# Nanobody mutations at the surface of a putative pterin-4-alpha-carbinolamine dehydratase

A methionine in a loop of the target, a putative pterin-4-alpha-carbinolamine dehydratase, paired its backbone directly with that of the starting nanobody. The site extended from this loop to a helix bearing glutamates and to strands with mixed aromatic and polar side chains.

Target sequence: MSDKLSDTARKTTLEPLLENGWSMVEGRDAIHKEFKFGDFTEAFGFMTRAAIWAEKWNHHPEWFNVYNKVQITLTTHDVDGLSSLDVKLARKFDGLVG

Starting nanobody sequence: EVQLVESGGGLVQPGGSLRLSCAASGFSFLGYYMSWVRQAPGKGLEWVAVINSNGGDIDYVDSVKGRFTISRDNAKKSLYLQMNSLRAEDTAVYYCARTGIYFGGDRYSIAVRGQGTLVTVSS

Computed backbone of the complex, before any changes:
């Protein structure tokens, strides 16, 4: 079971993600990023690779895809906010695009 | 408390330029999408530009593309709008806004906005 991120963890682990294009969701303790690709096949390929890691870590994104765009929101319902699993998964997703 | 204070508005001739600034306080500026919105006399609010937390995702309404540039300085907690090649139809009160985003599109919501700064483009 993961805990909600502490103030210290937000500074050390969350802020780097915000600097790399993740944003806080208004009204939720959640982070969001839009990923853009060259076409649908690249976007779907990214989602397929991302899904493997989401299932491996048993932590799944809220996401939406239209054509070459994938919008991802991460949060942890069990703690009503962000946990280390959200940070870990966000880092993995950033790594999948290079 | 969250505060957004716009400045830099004024009277300018068509073809001229202005730079709007917005000072933010009371929240973690780095973590939020920010927007400029405007309201022309007798009209509703129009979204003008949006920028994500690090400036990597920027979008504009078609009527200002190529003329306006949104930017931010996260260290100074400031948002900017450089407006070039101004036209009479750009006359409006311009608001700085902390912006909510929705899944499934280009929809942006205004969570918090300032008092606005008036831009008048007239001969």
């Amino acid at each position: 079971m993961s805990d909600k991120l502490s103030d210290t963890a937000r500074k050390t682990t969350l802020e780097p993600l915000l600097e790399n294009g993740w944003s806080m969701v208004e009204g939720r303790d959640a982070i969001h990023k839009e990923f853009k690709f060259g076409d649908f096949t690249e976007a779907f390929g990214f989602m397929t690779r991302a899904a493997i890691w989401a299932e491996k870590w048993n932590h799944h994104p809220e996401w939406f895809n239209v054509y070459n765009k994938v919008q991802i929101t991460l949060t942890t319902h069990d703690v009503d906010g962000l946990s280390s699993l959200d940070v870990k998964l966000a880092r993995k997703f950033d790594g999948l695009v290079g | 408390e969250v505060q957004l204070v716009e400045s830099g508005g004024g009277l300018v001739q068509p073809g001229g330029s202005l730079r709007l600034s917005c000072a933010a306080s009371g929240f973690s500026f780095l973590g939020y999408y920010m927007s400029w919105v405007r309201q022309a006399p007798g009209k509703g609010l129009e979204w003008v530009a949006v920028i994500n937390s690090n400036g990597g995702d920027i979008d504009y309404v078609d009527s200002v593309k190529g003329r306006f540039t949104i930017s931010r300085d996260n260290a100074k907690k400031s948002l900017y709008l450089q407006m070039n090649s101004l036209r009479a139809e750009d006359t409006a009160v311009y608001y700085c806004a902390r912006t909510g985003i929705y899944f499934g599109g280009d929809r942006y919501s205004i969570a918090v906005r300032g008092q606005g700064t008036l831009v008048t483009v007239s001969s």

All structures and binding changes were computed, and none was checked by experiment. Each trial applied mutations to the binder, starting from the best design so far. Numbering runs sequentially along each chain and follows no antibody scheme.

## Contacts along the three binding loops

In trial 1, Gly31Thr was predicted to make the complex form far less readily. Binder Gly31, in the first binding loop (CDR1), had made the backbone hydrogen bond with target Met24, and the variant could not be placed reliably. This close approach probably left little room for a side chain, or required a backbone conformation that glycine adopts most easily.

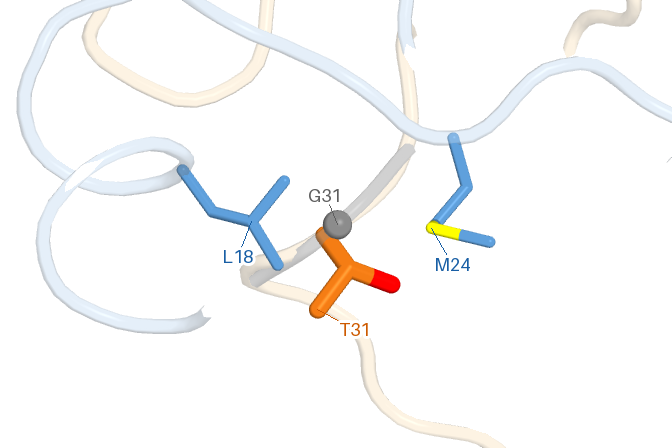
Gly31Thr near target Leu18 and Met24, with the old side chain gray, the new one orange and target residues blue. Each close-up shows one of several predicted models, with close polar atoms joined by dashes; the text goes by what most predictions agree on, which may be fewer bonds.

After Ser53Ala/Phe103Asp/Gly104Leu in trial 2, the modelled binder held the target much more loosely than the starting design did, and its position was uncertain. In CDR2, Ser53 had hydrogen-bonded to target Ser23 and the backbones of Leu18 and Trp22. In CDR3, Phe103 had covered target His32, Glu62, Phe64, Gln71 and Thr73, while the Gly104 backbone bonded to Gln71. Removing the hydroxyl or bringing a negative charge near target Glu62 could each have been costly.

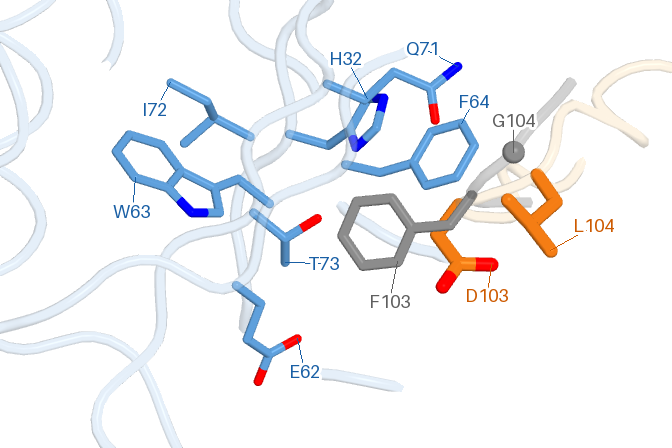
Phe103Asp/Gly104Leu with target residues including His32, Glu62, Phe64 and Gln71.

For Tyr32Arg/Ser53Tyr/Asp57Lys in trial 3, the computed consequence was a large loss in complex formation. Binder Tyr32 had rested against target Met24, and binder Asp57 had lain near the like charge of target Glu34. No dependable complex emerged, so any benefit from reversing that charge was presumably outweighed by lost packing or crowding at position 53.

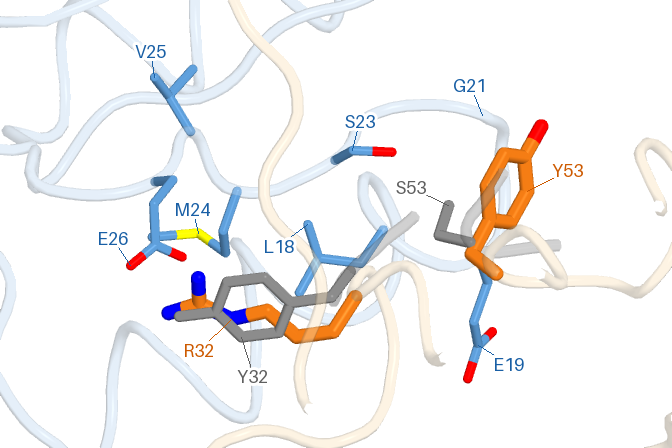
Tyr32Arg/Ser53Tyr with target residues including Leu18, Ser23 and Met24.

On the prediction for trial 4, Leu30Met/Gly31Glu/Gly104Ala would make binding much weaker. Binder Leu30 had leaned on Leu18 and Glu19 of the target helix, but the new contacts could not be assigned. In light of trial 1, replacing Gly31 may have been enough to cause the loss.

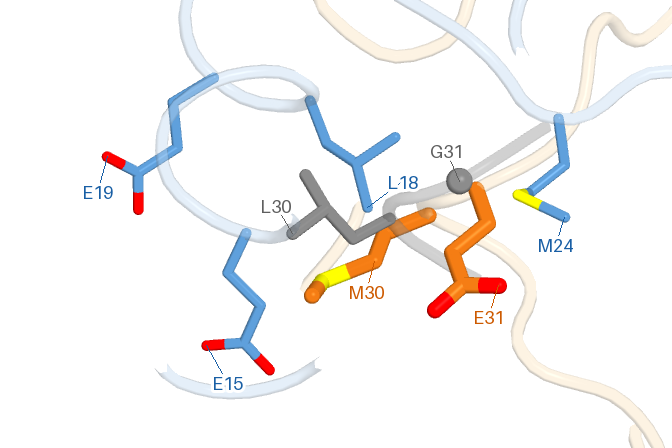
Leu30Met/Gly31Glu beside target Glu15, Leu18, Glu19 and Met24.

With Ser53Trp/Ile101His/Phe103Ile in place in trial 5, predicted binding fell steeply, and the binder found no settled orientation. Its Ile101 had packed against target His32. Tryptophan could hardly reproduce the compact hydrogen bonding of Ser53, although altered CDR3 packing was an equally possible cause.

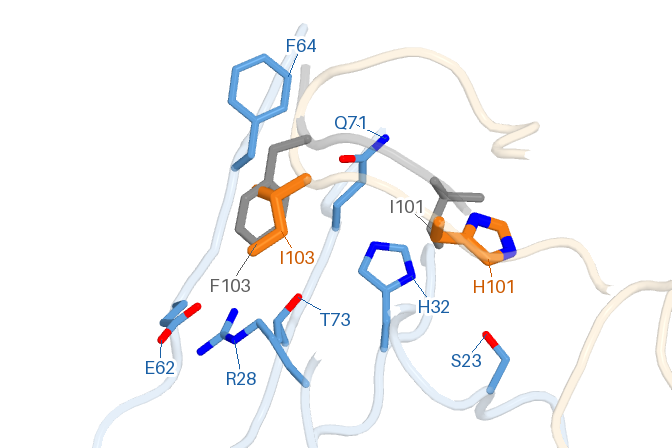
Ile101His/Phe103Ile with target residues including His32, Glu62 and Phe64.

Against the starting design, Asn54Tyr/Tyr102Arg/Gly104Ala in trial 6 was expected to lose heavily on binding. Binder Asn54 had lain against target Glu19 and bonded to its backbone, whereas binder Tyr102 had only grazed target Gln71. Losing the amide or the flexible glycine may have mattered, but the model was too uncertain to distinguish these causes.

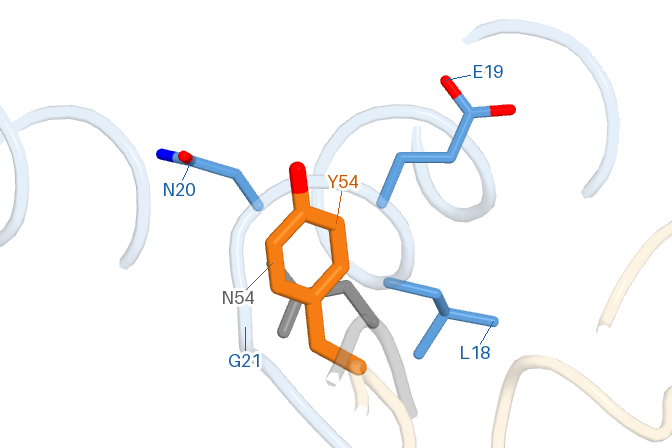
Asn54Tyr beside target Leu18, Glu19, Asn20 and Gly21.

Upon Gly31Val in trial 7, the modelled complex formed far less readily and had no well-defined geometry. Nonpolar valine thus fared like polar threonine opposite target Met24. Both branch close to the backbone, which suggested a problem of shape more than polarity.

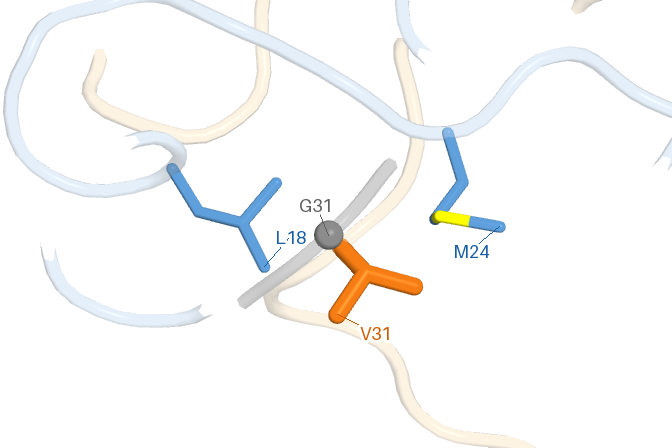
Gly31Val near target Leu18 and Met24.

After Tyr32Val/Asn52Tyr/Phe103His in trial 8, the binder was predicted to hold on far more loosely, and the starting design remained the best so far. Binder Asn52 had only brushed target Gly21 and Ser23. With no reliable structure, added bulk there, reduced cover of target Met24 and a more polar ring at position 103 all remained possible explanations.

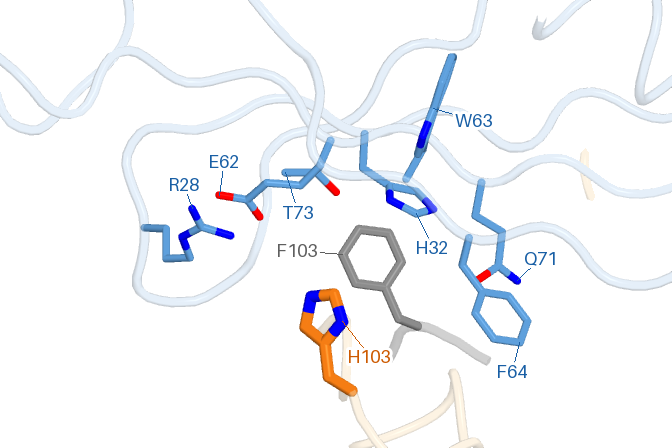
Phe103His, overlaid on the earlier design's pose, with target residues including His32, Phe64 and Gln71.

## CDR3, the target strands and the helix edge

For Tyr102Gln in trial 9, the computed consequence was a large gain in complex formation, and the mutation was carried forward. Glutamine touched target Gln71 as lightly as tyrosine had, so its own contacts did not explain the result. Elsewhere, binder Phe103 reached target Ile72, and binder Arg107 gained a hydrogen bond to target His32 and a salt bridge with Glu34. Replacing the ring may have let CDR3 settle better against the strands.

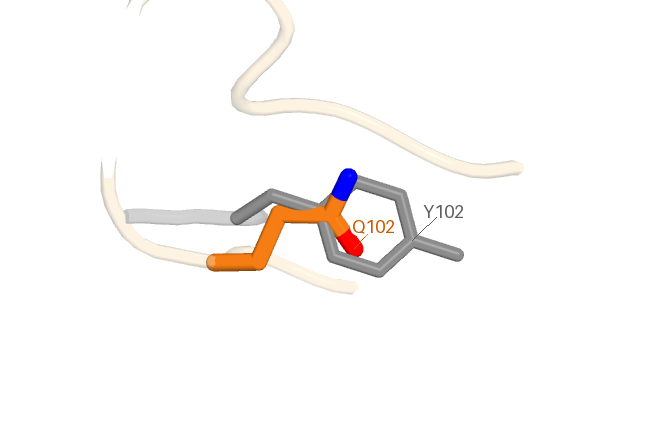
Tyr102Gln, with no target residue near enough to be drawn.

On the prediction for trial 10, Tyr33Phe/Ile101Tyr/Arg107Ile would make binding much weaker than in the Gln102 design. Binder Tyr33 had contacted target Ser23, and binder Ile101 had fitted against target Val25 and His32. The variant's placement was unresolved, but isoleucine could not supply the polar bonds of Arg107, and tyrosine may have been too large at position 101.

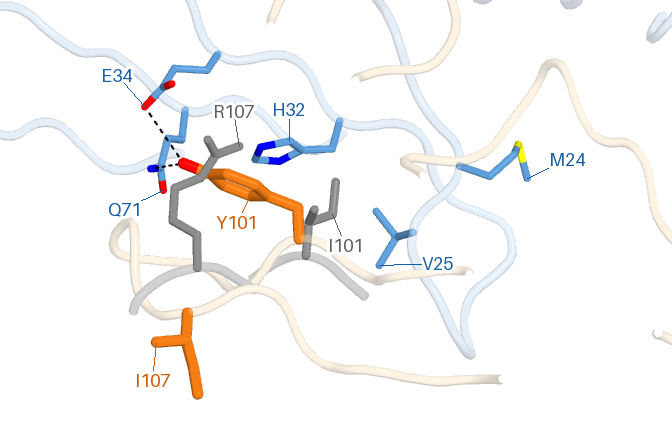
Ile101Tyr/Arg107Ile with target Met24, Val25, His32, Glu34 and Gln71.

With Ser28Met/Asp57Asn/Phe103Leu in place in trial 11, predicted binding rose, and all three mutations joined Gln102 in the best design so far. Binder Met28 lay against target Glu15 and Leu18, where serine had made no lasting contact. Asn57 removed the like-charge pairing with target Glu34, but also a salt bridge with target Lys36. Leu103 kept contact with target Glu62, Trp63, Phe64, Gln71 and Ile72 while giving up His32 and Thr73. Added helix packing and reduced repulsion were plausible contributors, but no mutation was tested alone.

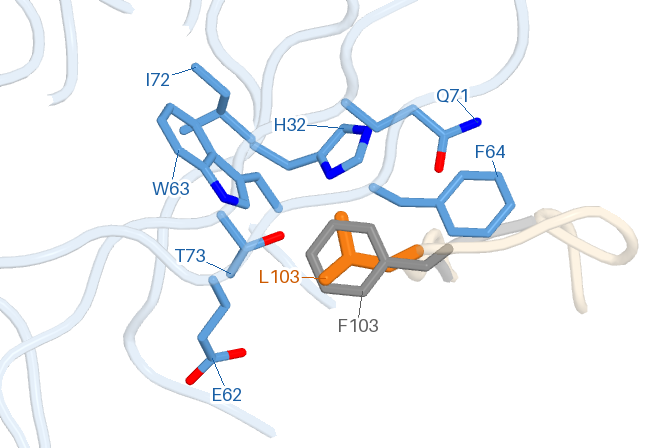
Phe103Leu with target residues including Glu62, Trp63, Phe64, Gln71 and Ile72.

Against that design, Leu30Ile/Ser53Arg/Ile101Trp in trial 12 was expected to lose on binding by a wide margin. No trustworthy arrangement was obtained. Arginine probably disrupted the bonds from binder Ser53 to the target helix and loop, and tryptophan may have crowded target Val25 and His32.

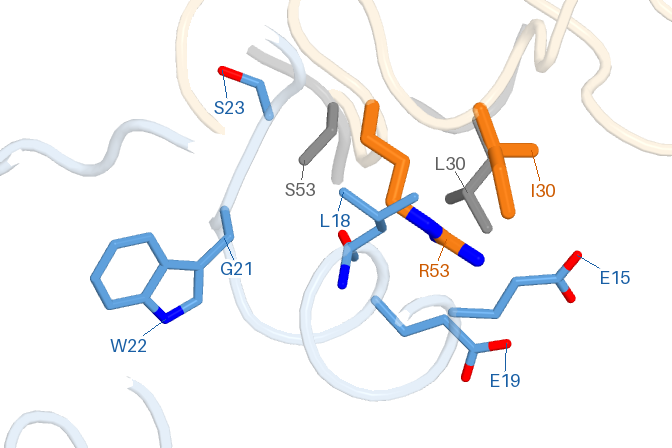
Leu30Ile/Ser53Arg with target residues including Leu18, Glu19, Trp22 and Ser23.

## The target loop and neighboring strands

Upon Tyr33Thr in trial 13, the complex was computed to form far less readily. Threonine made a hydrogen bond to target Ser23 in place of the tyrosine's packing. However, binder Ser53 lost its own bond to that serine, binder Ile101 left target Val25, and binder Arg107 lost its bond to target His32. The ring therefore appeared to support neighboring contacts in a way that a new hydrogen bond could not.

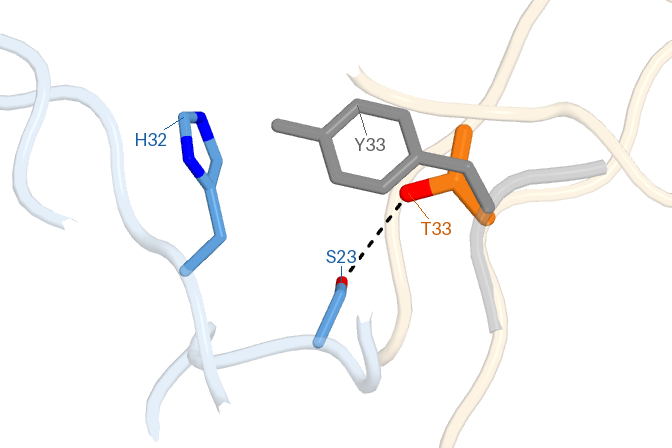
Tyr33Thr near target Ser23 and His32.

After Leu103Tyr/Gly104Asp/Arg107Lys in trial 14, the modelled binder held on much more loosely than the best design so far. Tyr103 bonded to target Arg28 and touched Thr73, abandoning leucine's broad packing. Asp104 lost the backbone bond to target Gln71, and Lys107 found no steady partner despite retaining a positive charge. Binder Asp106 also came near the like charge of target Glu34, suggesting a wider shift of CDR3.

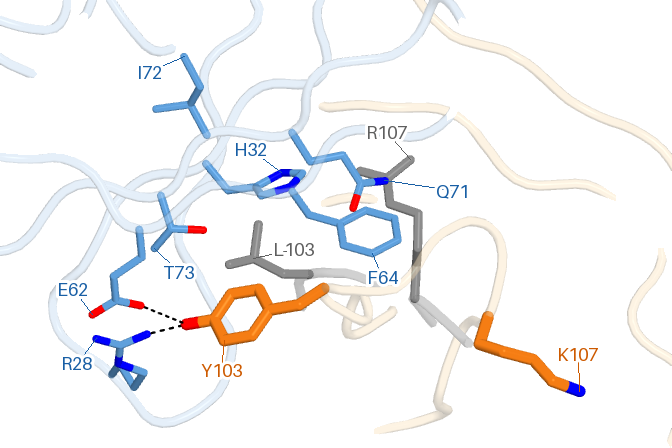
Leu103Tyr/Arg107Lys with target residues including Arg28, His32, Gln71 and Thr73.

For Asn54Leu/Arg98Trp/Arg107Asn in trial 15, the predicted consequence was a large loss in complex formation. Binder Arg98 and Arg107 had formed salt bridges with target Glu26 and Glu34, respectively. The new contacts were indeterminate, but removing both charges along with the Asn54 amide probably left a poor match for this acidic surface.

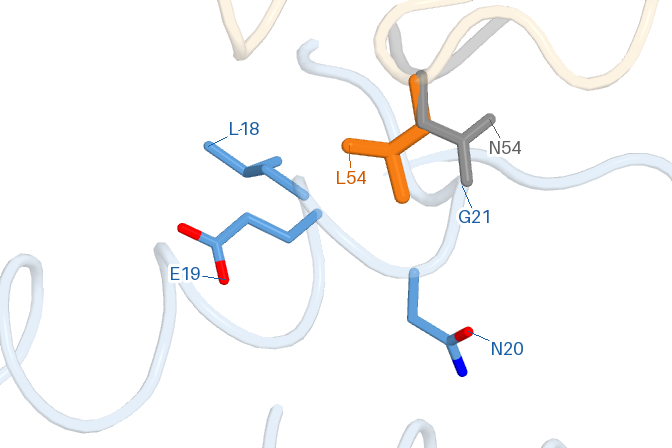
Asn54Leu, overlaid on the earlier design's pose, beside target Leu18, Glu19, Asn20 and Gly21.

On the prediction for trial 16, Arg107Tyr would make binding weaker. Arginine had bonded to target His32, paired with Glu34 and lain against Gln71, whereas tyrosine made no persistent contact. Binder Ile101 also lost its packing with target Val25. This single mutation suggested that arginine's reach and charged, hydrogen-bonding tip suited these strands.

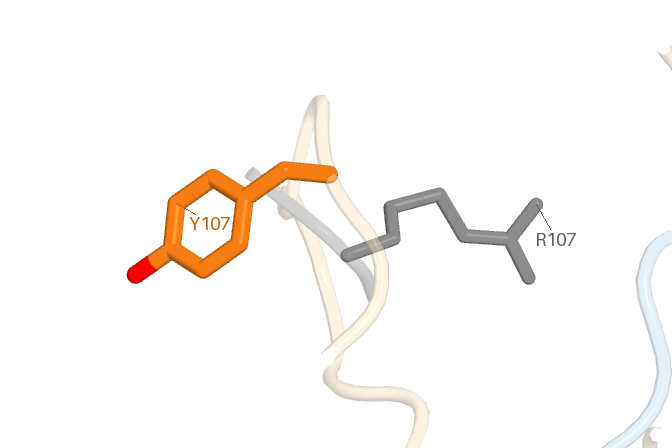
Arg107Tyr, with the previous binder overlaid on the new pose and no target residue near enough to be drawn.

With Asn52Thr/Leu103Ser/Arg107Thr in place in trial 17, computed binding fell sharply. Neither threonine engaged the target steadily, and Ser103 exchanged leucine's packing for hydrogen bonds to target His32 and Thr73. Binder Ser53 also lost its bond to the target Leu18 backbone. As in trial 13, new polar contacts apparently did not repay what was lost.

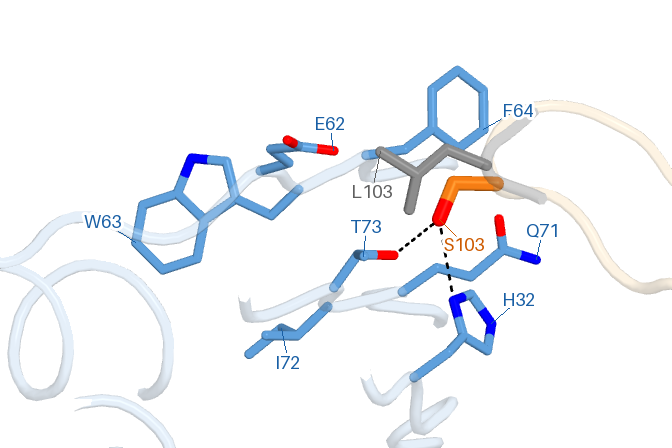
Leu103Ser with target residues including His32, Phe64 and Thr73.

## Glutamates of the helix and strands

Against the best design so far, Leu30Arg in trial 18 was expected roughly to tie on binding, and it was not kept. Arginine replaced packing against target Leu18 and Glu19 with salt bridges to Glu15 and Glu19, while binder Ser53 gained packing with target Ser23. The helix seemed to accept either nonpolar contact or charge pairing here.

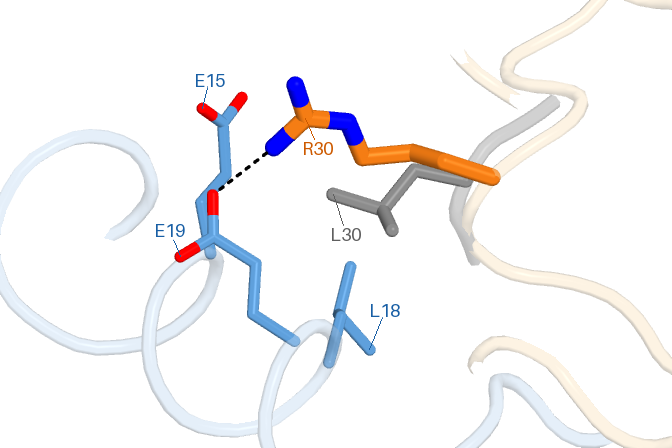
Leu30Arg beside target Glu15, Leu18 and Glu19.

Upon Gly31Arg/Tyr33His/Leu103Glu in trial 19, the complex was predicted to form far less readily, with no credible binding geometry. Binder positions 31 and 33 had each been sensitive to single mutations. Glutamate at position 103 may have added repulsion from target Glu62.

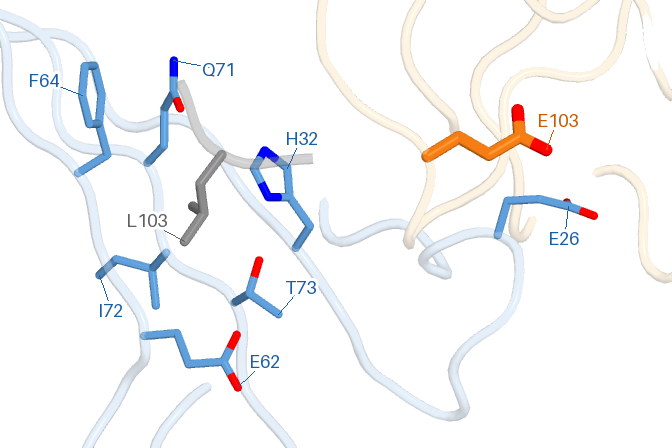
Leu103Glu, overlaid on the earlier design's pose, with target residues including His32, Glu62 and Phe64.

## The interface as a whole

The best design overall came from trial 11 and carried Ser28Met/Asp57Asn/Tyr102Gln/Phe103Leu. Its predicted binding was far stronger than that of the starting nanobody.

Final sequence: EVQLVESGGGLVQPGGSLRLSCAASGFMFLGYYMSWVRQAPGKGLEWVAVINSNGGNIDYVDSVKGRFTISRDNAKKSLYLQMNSLRAEDTAVYYCARTGIQLGGDRYSIAVRGQGTLVTVSS

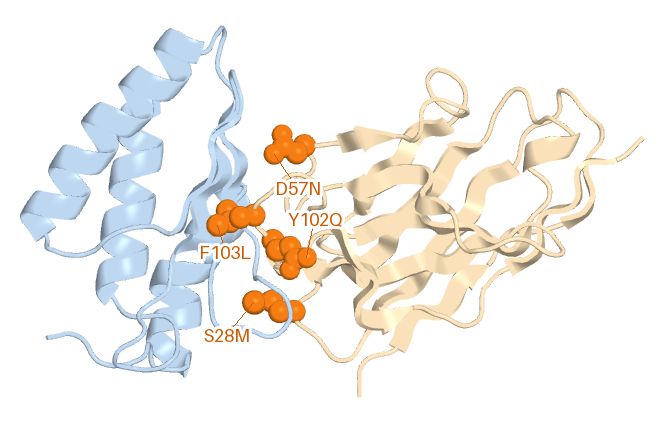
The final complex, with the target pale blue, the binder pale orange and side chains that differ from the start as orange spheres.

Along the target loop, the predictions favored a binder with glycine at position 31 and tyrosine at 33, both supported by single mutations. They also favored small hydrogen-bonding residues at 53 and 54 and arginine at 98, although these were changed only in combination. Against the helix, the preferred design had methionine at 28, while position 30 accepted leucine or arginine.

On the strands, the predictions favored arginine at binder position 107, facing target His32 and Glu34, and glutamine over tyrosine at 102. Combined mutations pointed more tentatively to isoleucine at 101, leucine or phenylalanine at 103, glycine at 104 and a neutral residue at 57. The changes to avoid were adding a side chain at 31, adding bulk at 53 or 101, removing the arginines that met target glutamates, and trading the packing at 33 or 103 for isolated hydrogen bonds.